Designing a minibinder against an ABM domain-containing protein

How can a small helical protein cover a patch of hydrophobic side chains while satisfying the polar groups scattered among them? Burying carbon is generally favorable, but a polar group stripped of water needs a new partner. This is the problem posed by a site on the ABM domain-containing protein of Actinomycetes bacterium, where helix, loop and strand meet.

Target sequence: MILIAGSFPVDGTKREAIIEATSAVRVATLAEDGCFEYRFSFACDDDNTVLIFEEWRDQEALTAHFSTPHLAAFQGQMVQFLVGAPSIDRYEASSKGTLR

Starting binder, 91 residues: QRVATEEEVREFASKVVAVAREVEDKGRAPAEGGWEVISLILEFFPEGGYRPASPEEFYAIVARELEGIRNRAAADHYLSLVRPYLERLAQ

The two are predicted to dock like this:
């Protein structure tokens, strides 16, 4: 399973437009084969930080996601809100279970 | 805030071309390079302190430098990321 964790430094005064853009790409992405999670959040301690967490079945599913029109459209929207370079990391998880 | 010279714009464009060539050479999807191109845009303008003398000329230089890329989906996508950012700067 592949995990994606990232942060987007944004202009937090555009919160409503950011929520609209991130909600649209989330809905479309959750319909993709092999997408288990695709969630945006604002950081609790920083109104100008958007976090993303994603769960993908495998590299094939993640690779297919990068070919979608909704991701391309989202990048065009996010470039308008960003105030710094995104930081997006990829992890390979050997297993998933409840913490307890 | 400093106005970018044509040479500085071409240097920026060469970095975008490098992303497009890697995507093409490795058979990657355009959006994989899209976040890197966005990072280049943000490093050049806000952090680098540049602004375009002419948004239209800036766009034209980047488009011309991308003409050598065979993967037109990647080239078109990266060019489409530059235009919305230039519109943001005009506000």
């Amino acid at each position: 399973m592949i995990l994606i964790a990232g942060s987007f430094p944004v202009d937090g005064t555009k919160r409503e437009a950011i929520i609209e853009a991130t909600s649209a790409v989330r809905v479309a992405t959750l319909a993709e084969d092999g997408c288990f999670e695709y969630r945006f959040s604002f950081a609790c301690d920083d109104d100008n930080t958007v976090l993303i967490f994603e769960e993908w079945r495998d590299q094939e599913a993640l690779t297919a996601h990068f070919s979608t029109p909704h991701l391309a459209a989202f990048q065009g929207q996010m470039v308008q809100f960003l105030v710094g370079a995104p930081s997006i990391d990829r992890y390979e998880a050997s297993s998933k279970g409840t913490l307890r | 805030q400093r106005v970018a010279t044509e040479e500085e714009v071409r240097e920026f464009a060469s970095k975008v071309v490098a992303v497009a060539r890697e995507v093409e050479d490795k058979g990657r999807a355009p959006a994989e390079g899209g976040w890197e191109v966005i990072s280049l845009i943000l490093e050049f303008f806000p952090e680098g302190g540049y602004r375009p003398a002419s948004p239209e000329e800036f766009y034209a230089i980047v488009a011309r430098e991308l003409e050598g890329i065979r993967n037109r989906a990647a080239a078109d996508h990266y060019l489409s990321l530059v235009r919305p950012y230039l519109e943001r700067l005009a506000q």

None of these binders has been made or assayed; structures and outcomes alike are computed. Each candidate carries replacements in the template, meaning the best binder so far.

1. Q: Binder Glu32, in helix 2, rests against target Phe66. What does p.Glu32Ile do? A: Predicted affinity decreases, and the template stays. Ile32 still meets Phe66, so the contacts do not explain the loss. One possibility is that a β-branched side chain suits the start of this helix less well than glutamate.

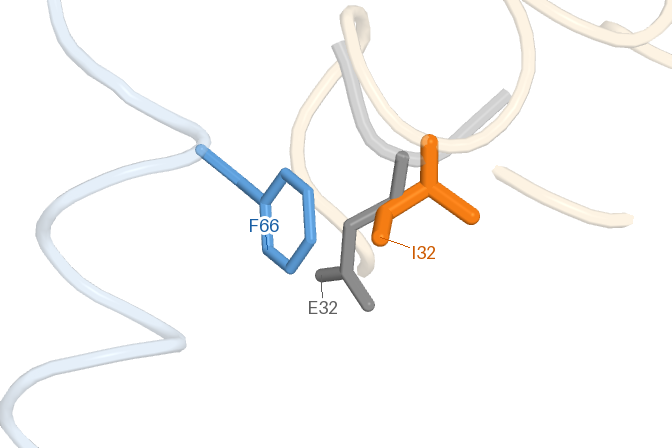
Binder p.Glu32Ile beside target Phe66, with the old side chain gray, the new one orange and target residues blue. Dashes in these pictures mark polar contacts in a single prediction; a bond that most other predictions lack is treated as absent in the text.

2. Q: In binder helix 4, His77 touches target Ala72 and hydrogen-bonds to Gln75. Binder Arg88, near the like charge of target Lys14, leans on Gln80 and bonds to the backbone of Val79, Gln80 and Leu82. What follows from p.His77Asn + p.Arg88Tyr? A: The candidate scores far below the template and is dropped. Asn77 only grazes its neighbors, and Tyr88 trades the backbone bonds for one to Lys14. Binder Trp35 also loses target Met78, and binder Pro84 loses target Val79. The missing hydrogen bonds are a plausible cause, though neither replacement is isolated.

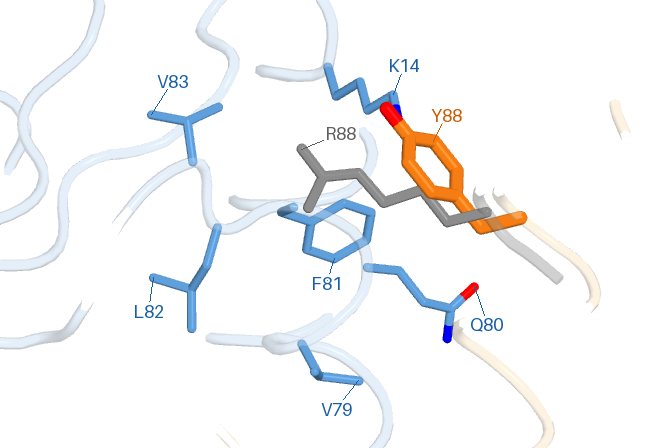
Binder p.Arg88Tyr with target Lys14, Val79, Gln80 and Leu82.

3. Q: Binder His77 bonds to target Gln75 and touches Ala72, while binder Leu81 lies against that same glutamine. How does p.His77Leu + p.Leu81Glu fare? A: Predicted affinity decreases sharply, so neither is kept. Leu77 retains Ala72 but its side chain cannot hydrogen-bond, and Glu81 hardly reaches the target. Binder Trp35 and Pro84 again lose Met78 and Val79, respectively. Both steep losses remove the histidine's bond, suggesting that it matters, although the added charge may also cost something.

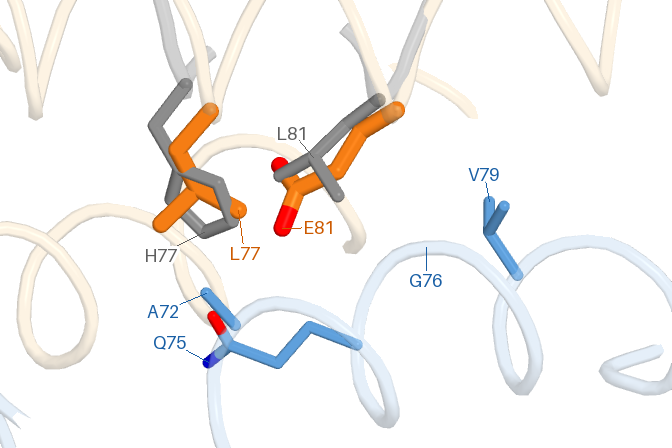
Binder p.His77Leu + p.Leu81Glu with target Ala72, Gln75, Gly76 and Val79.

4. Q: Binder Gly34, in helix 2, just brushes target Gln75. What happens with p.Gly34Lys? A: It scores far below the template and is discarded. The binder can no longer be placed reliably on the target, so there are no new contacts to interpret. Perhaps the helix approaches too closely here to accommodate a long, charged side chain.

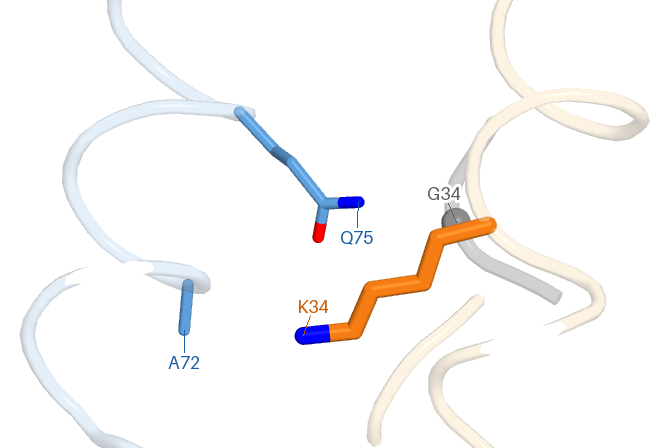
Binder p.Gly34Lys with target Ala72 and Gln75.

5. Q: Binder Ile41 skims target Val79, and binder Arg88 bonds to the target backbone at Val79, Gln80 and Leu82. What about p.Ile41Leu + p.Arg88Leu? A: Predicted affinity is essentially unchanged, and the template stands. Leu41 remains marginal, Leu88 touches Gln80 without hydrogen bonds, and binder Pro84 loses Val79. The arginine's bonds therefore seem dispensable, perhaps because repulsion from target Lys14 leaves with them.

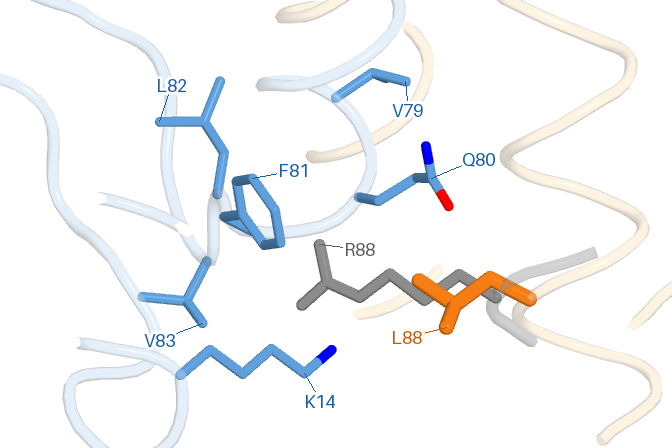
Binder p.Arg88Leu with target Lys14, Val79, Gln80 and Leu82.

6. Q: Binder Tyr50 sits in a loop with no lasting target contact. What does p.Tyr50Arg bring? A: Predicted affinity increases, and this candidate becomes the template. Arg50 has no regular partner on the target either, so contacts cannot account for the gain. An effect on loop shape or overall charge is conceivable.

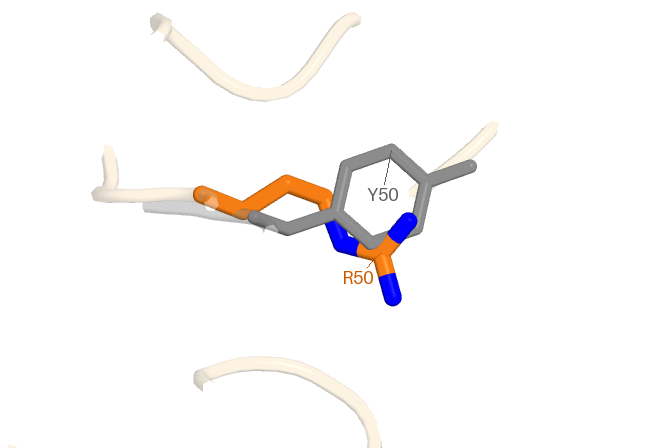
Binder p.Tyr50Arg, with no target residue near enough to draw.

7. Q: Neither binder Arg28, in a loop, nor Gly33, in helix 2, consistently touches the target. Where does p.Arg28Leu + p.Gly33Leu land? A: It scores above the template, and both replacements are carried forward. Neither leucine gains a stable target contact. Leucine favors a helix more than glycine does and might steady helix 2, but the credit cannot be divided.

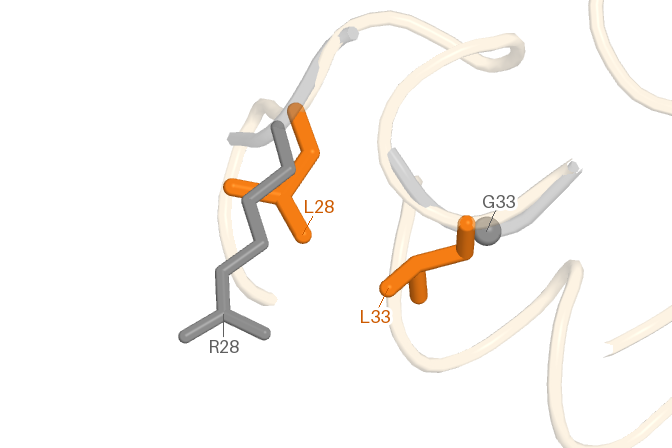
Binder p.Arg28Leu + p.Gly33Leu, with no target residue within drawing range.

8. Q: Binder Ala31 touches target Leu71 and bonds through its own backbone to Gln75, while binder Glu32 meets target Phe66. What comes of p.Ala31Val + p.Glu32Tyr? A: Predicted affinity decreases, and the pair is set aside. Val31 keeps alanine's contacts and adds target Phe66 and Ala72, while Tyr32 stays on Phe66. These contacts do not explain a loss, but together with candidate 1 the result suggests a preference for glutamate at 32.

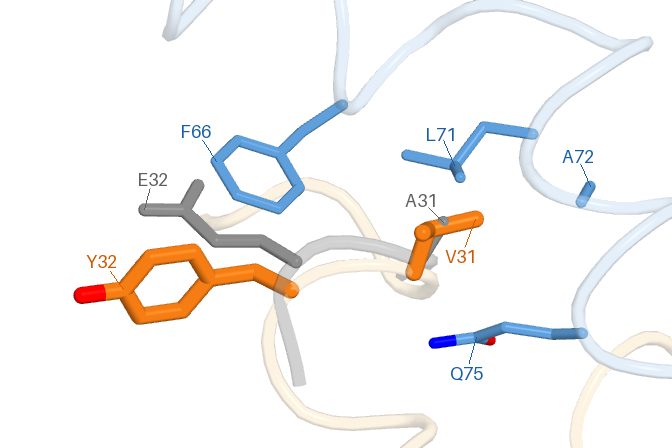
Binder p.Ala31Val + p.Glu32Tyr with target Phe66, Leu71, Ala72 and Gln75.

9. Q: Binder Glu57, in helix 3, has no persistent partner on the target. What does reversing its charge with p.Glu57Arg do? A: The candidate scores about level with the template and is not adopted. Arg57 likewise finds no partner, so extra positive charge does not appear to help everywhere.

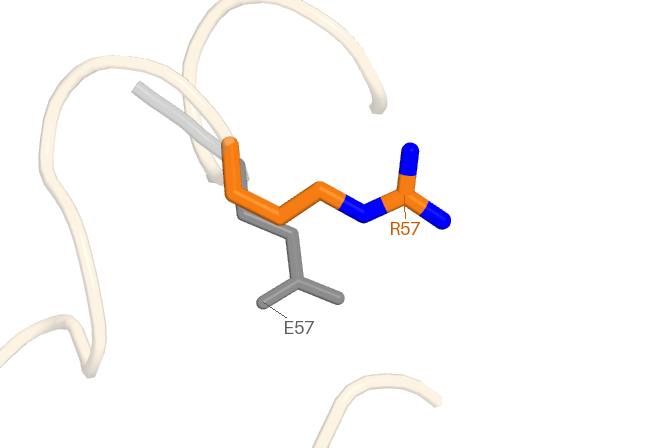
Binder p.Glu57Arg, with no target residue close enough to show.

10. Q: Binder Ala18, in helix 1, is outside the interface, while Pro84, in helix 4, contacts target Val79 and Gln80. How does p.Ala18Ser + p.Pro84Leu compare? A: Predicted affinity increases, and both replacements enter the template. Ser18 stays outside the interface, and Leu84 settles against target Gly76 instead. Proline lacks the amide hydrogen that helical hydrogen bonding needs, so its removal may relax helix 4, though Ser18 could contribute.

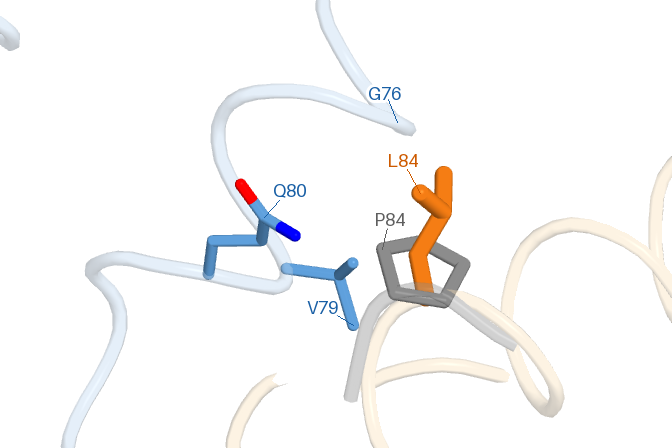
Binder p.Pro84Leu with target Gly76, Val79 and Gln80.

11. Q: Binder Leu81 lies against target Gln75, and binder Leu84 against target Gly76. What is the effect of p.Leu81Ala + p.Leu84Arg? A: Predicted affinity holds roughly steady, and the leucines stay. Ala81 only brushes target Val79, whereas Arg84 contacts Gly76 and Val79 and bonds through its backbone to Gln80. Binder Ser39 also reaches target Ala85. These gains may offset the lost packing, or Leu81 may contribute little.

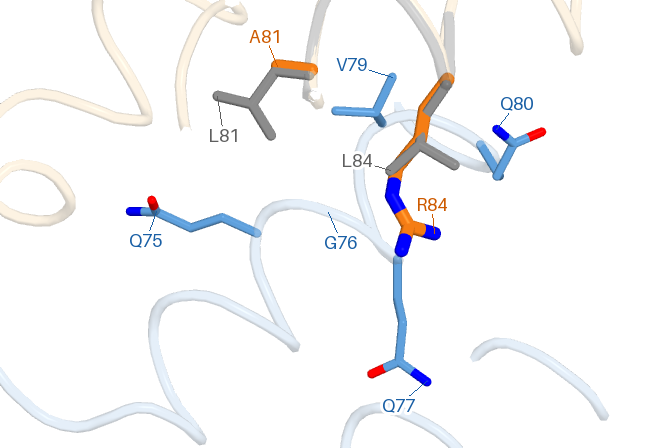
Binder p.Leu81Ala + p.Leu84Arg with target Gln75, Gly76, Val79 and Gln80.

12. Q: Binder Leu84 touches target Gly76, while binder Glu87, a turn along the helix, has no regular target contact. What about p.Leu84Gln + p.Glu87Arg? A: The candidate roughly ties with the template, which is retained. Gln84 meets target Val79 and its backbone bonds to Gln80, while Arg87 remains unengaged. Position 84 apparently accepts polar side chains as well as leucine.

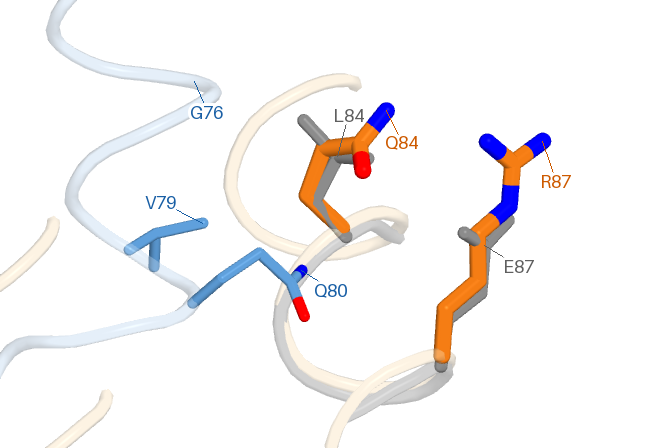
Binder p.Leu84Gln + p.Glu87Arg with target Gly76, Val79 and Gln80.

13. Q: Binder Leu42 meets the target loop at Leu82 and Gly84, and binder Tyr85 covers target Val79. How does p.Leu42His + p.Tyr85Phe do? A: There is no appreciable change in predicted affinity, and neither is kept. His42 adds target Val83, and Phe85 keeps Val79. Among other shifts, binder Leu81 gains Val79 and binder Trp35 loses Leu82. The tyrosine hydroxyl seems unnecessary, and the loop appears to tolerate a polar ring.

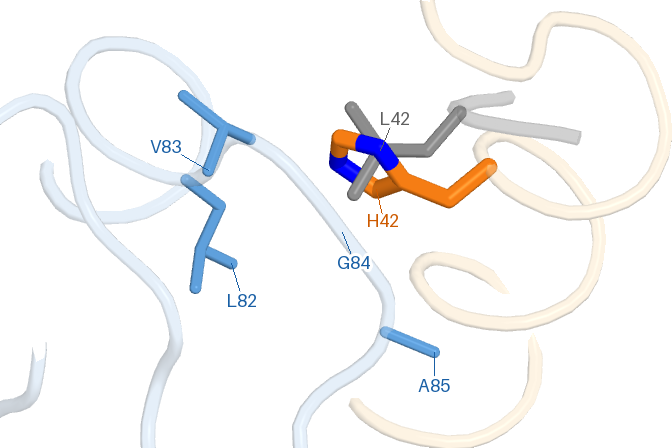
Binder p.Leu42His with target Leu82, Val83, Gly84 and Ala85.

14. Q: Binder Ala29, in a loop, touches target Phe66 and Ser67, and binder Leu81 touches target Gln75. What results from p.Ala29Glu + p.Leu81Lys? A: This pair scores below the template and is dropped. Glu29 keeps alanine's partners, Lys81 contacts Val79 and Gln75 and hydrogen-bonds to the latter, and binder Ser39 gains target Ala85. The cost of partly burying either new charge may outweigh the added contacts.

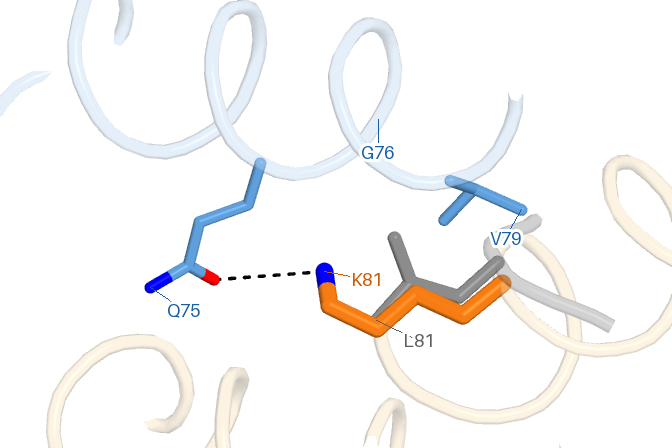
Binder p.Leu81Lys with target Gln75, Gly76 and Val79.

15. Q: Binder Leu42 contacts target Leu82 and Gly84, while binder Arg88 leans on target Gln80 and bonds to the backbone of Val79 and Leu82. What does p.Leu42Phe + p.Arg88Lys yield? A: Predicted affinity is about the same, leaving the template in place. Phe42 spreads across target Leu82 through Ala85, and Lys88 keeps the Gln80 contact and the Leu82 bond. Binder Ala31 gains target Ala72, but binder Trp35 loses target Leu82 and Pro86, so gains and losses may cancel.

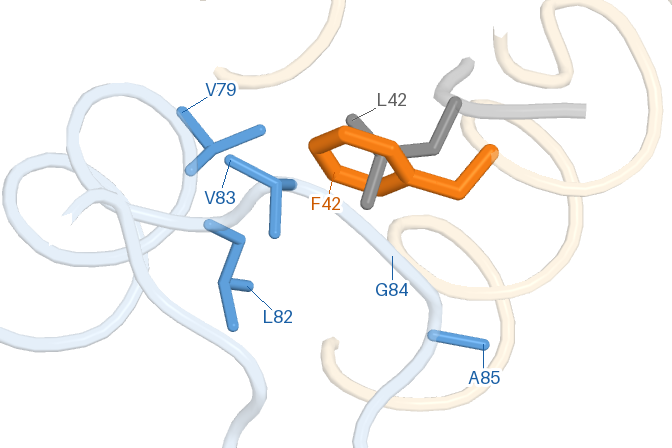
Binder p.Leu42Phe with target Val79 and Leu82 through Ala85.

16. Q: Binder Leu42 sits on target Leu82 and Gly84, and binder Leu84 on target Gly76. What happens with p.Leu42Ala + p.Leu84Pro? A: Predicted affinity decreases, and both leucines are retained. Ala42 reaches only Gly84, and Pro84 returns to target Val79 and Gln80. Binder Ala31 and Ile38 gain contacts, but Trp35 loses target Leu82 and Pro86, and Arg88 loses its Val79 bond. Thinner packing against the loop, proline in the helix, or both could be responsible.

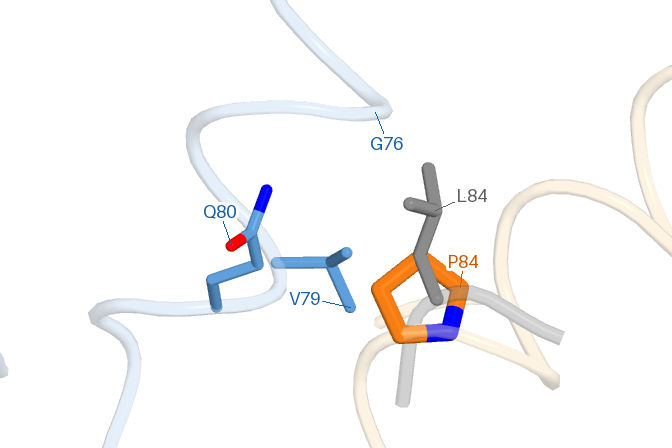
Binder p.Leu84Pro with target Gly76, Val79 and Gln80.

17. Q: Binder Ala31 touches target Leu71 and bonds to Gln75, while binder Leu84 meets target Gly76. Where does p.Ala31Phe + p.Leu84Gly stand? A: It scores on a par with the template and is not carried forward. Phe31 contacts target Phe66, Ser67, Thr68 and Ala72, keeps the Gln75 bond, and adds a backbone-to-backbone bond with Phe66. The backbone of binder Gly84 bonds to target Gln80, and binder Pro30 takes over target Ser67 from Ala29. The ring's broader contact may be offset by glycine's flexibility in helix 4.

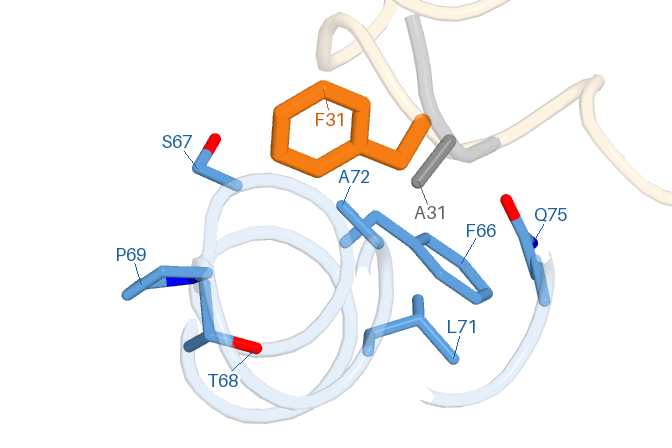
Binder p.Ala31Phe with target Phe66, Ser67, Thr68, Leu71, Ala72 and Gln75.

The best design overall is candidate 10, carrying p.Ala18Ser + p.Arg28Leu + p.Gly33Leu + p.Tyr50Arg + p.Pro84Leu. It scores far above the starting binder, and its interface is predicted with confidence.

Final binder: QRVATEEEVREFASKVVSVAREVEDKGLAPAELGWEVISLILEFFPEGGRRPASPEEFYAIVARELEGIRNRAAADHYLSLVRLYLERLAQ

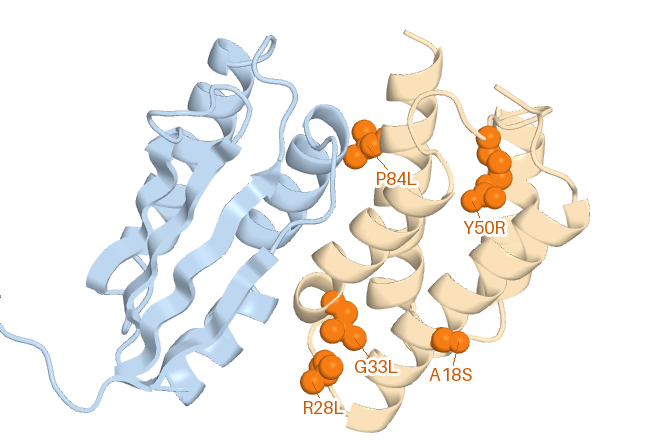
The final complex, with the target pale blue, the binder pale orange and side chains that differ from the start as orange spheres.

What does this target want from a binder? The predictions favor a hydrophobic center with hydrogen bonds to target Gln75. Binder Trp35 nestles among target Phe8, Phe74, Gln75, Met78, Leu82, Pro86 and Ile88, and binder Ile38 covers Gln75 and Val79. Neither is varied, so their importance is inferred from structure alone. Gln75 bonds to binder His77 and the backbone of Ala31.

On the binder, the predictions favor glycine at 34, glutamate at 32 and, judging from paired replacements, histidine at 77, a sizeable side chain at 42 and a residue other than proline at 84. Tyrosine or phenylalanine serves at 85, and arginine, lysine or leucine at 88. They disfavor lysine at 34, pairs that remove His77, and pairs that place a charge at 81. Extra contacts alone do not reliably increase predicted affinity, and most retained replacements make no lasting target contact, so the residues supporting the interface deserve attention too.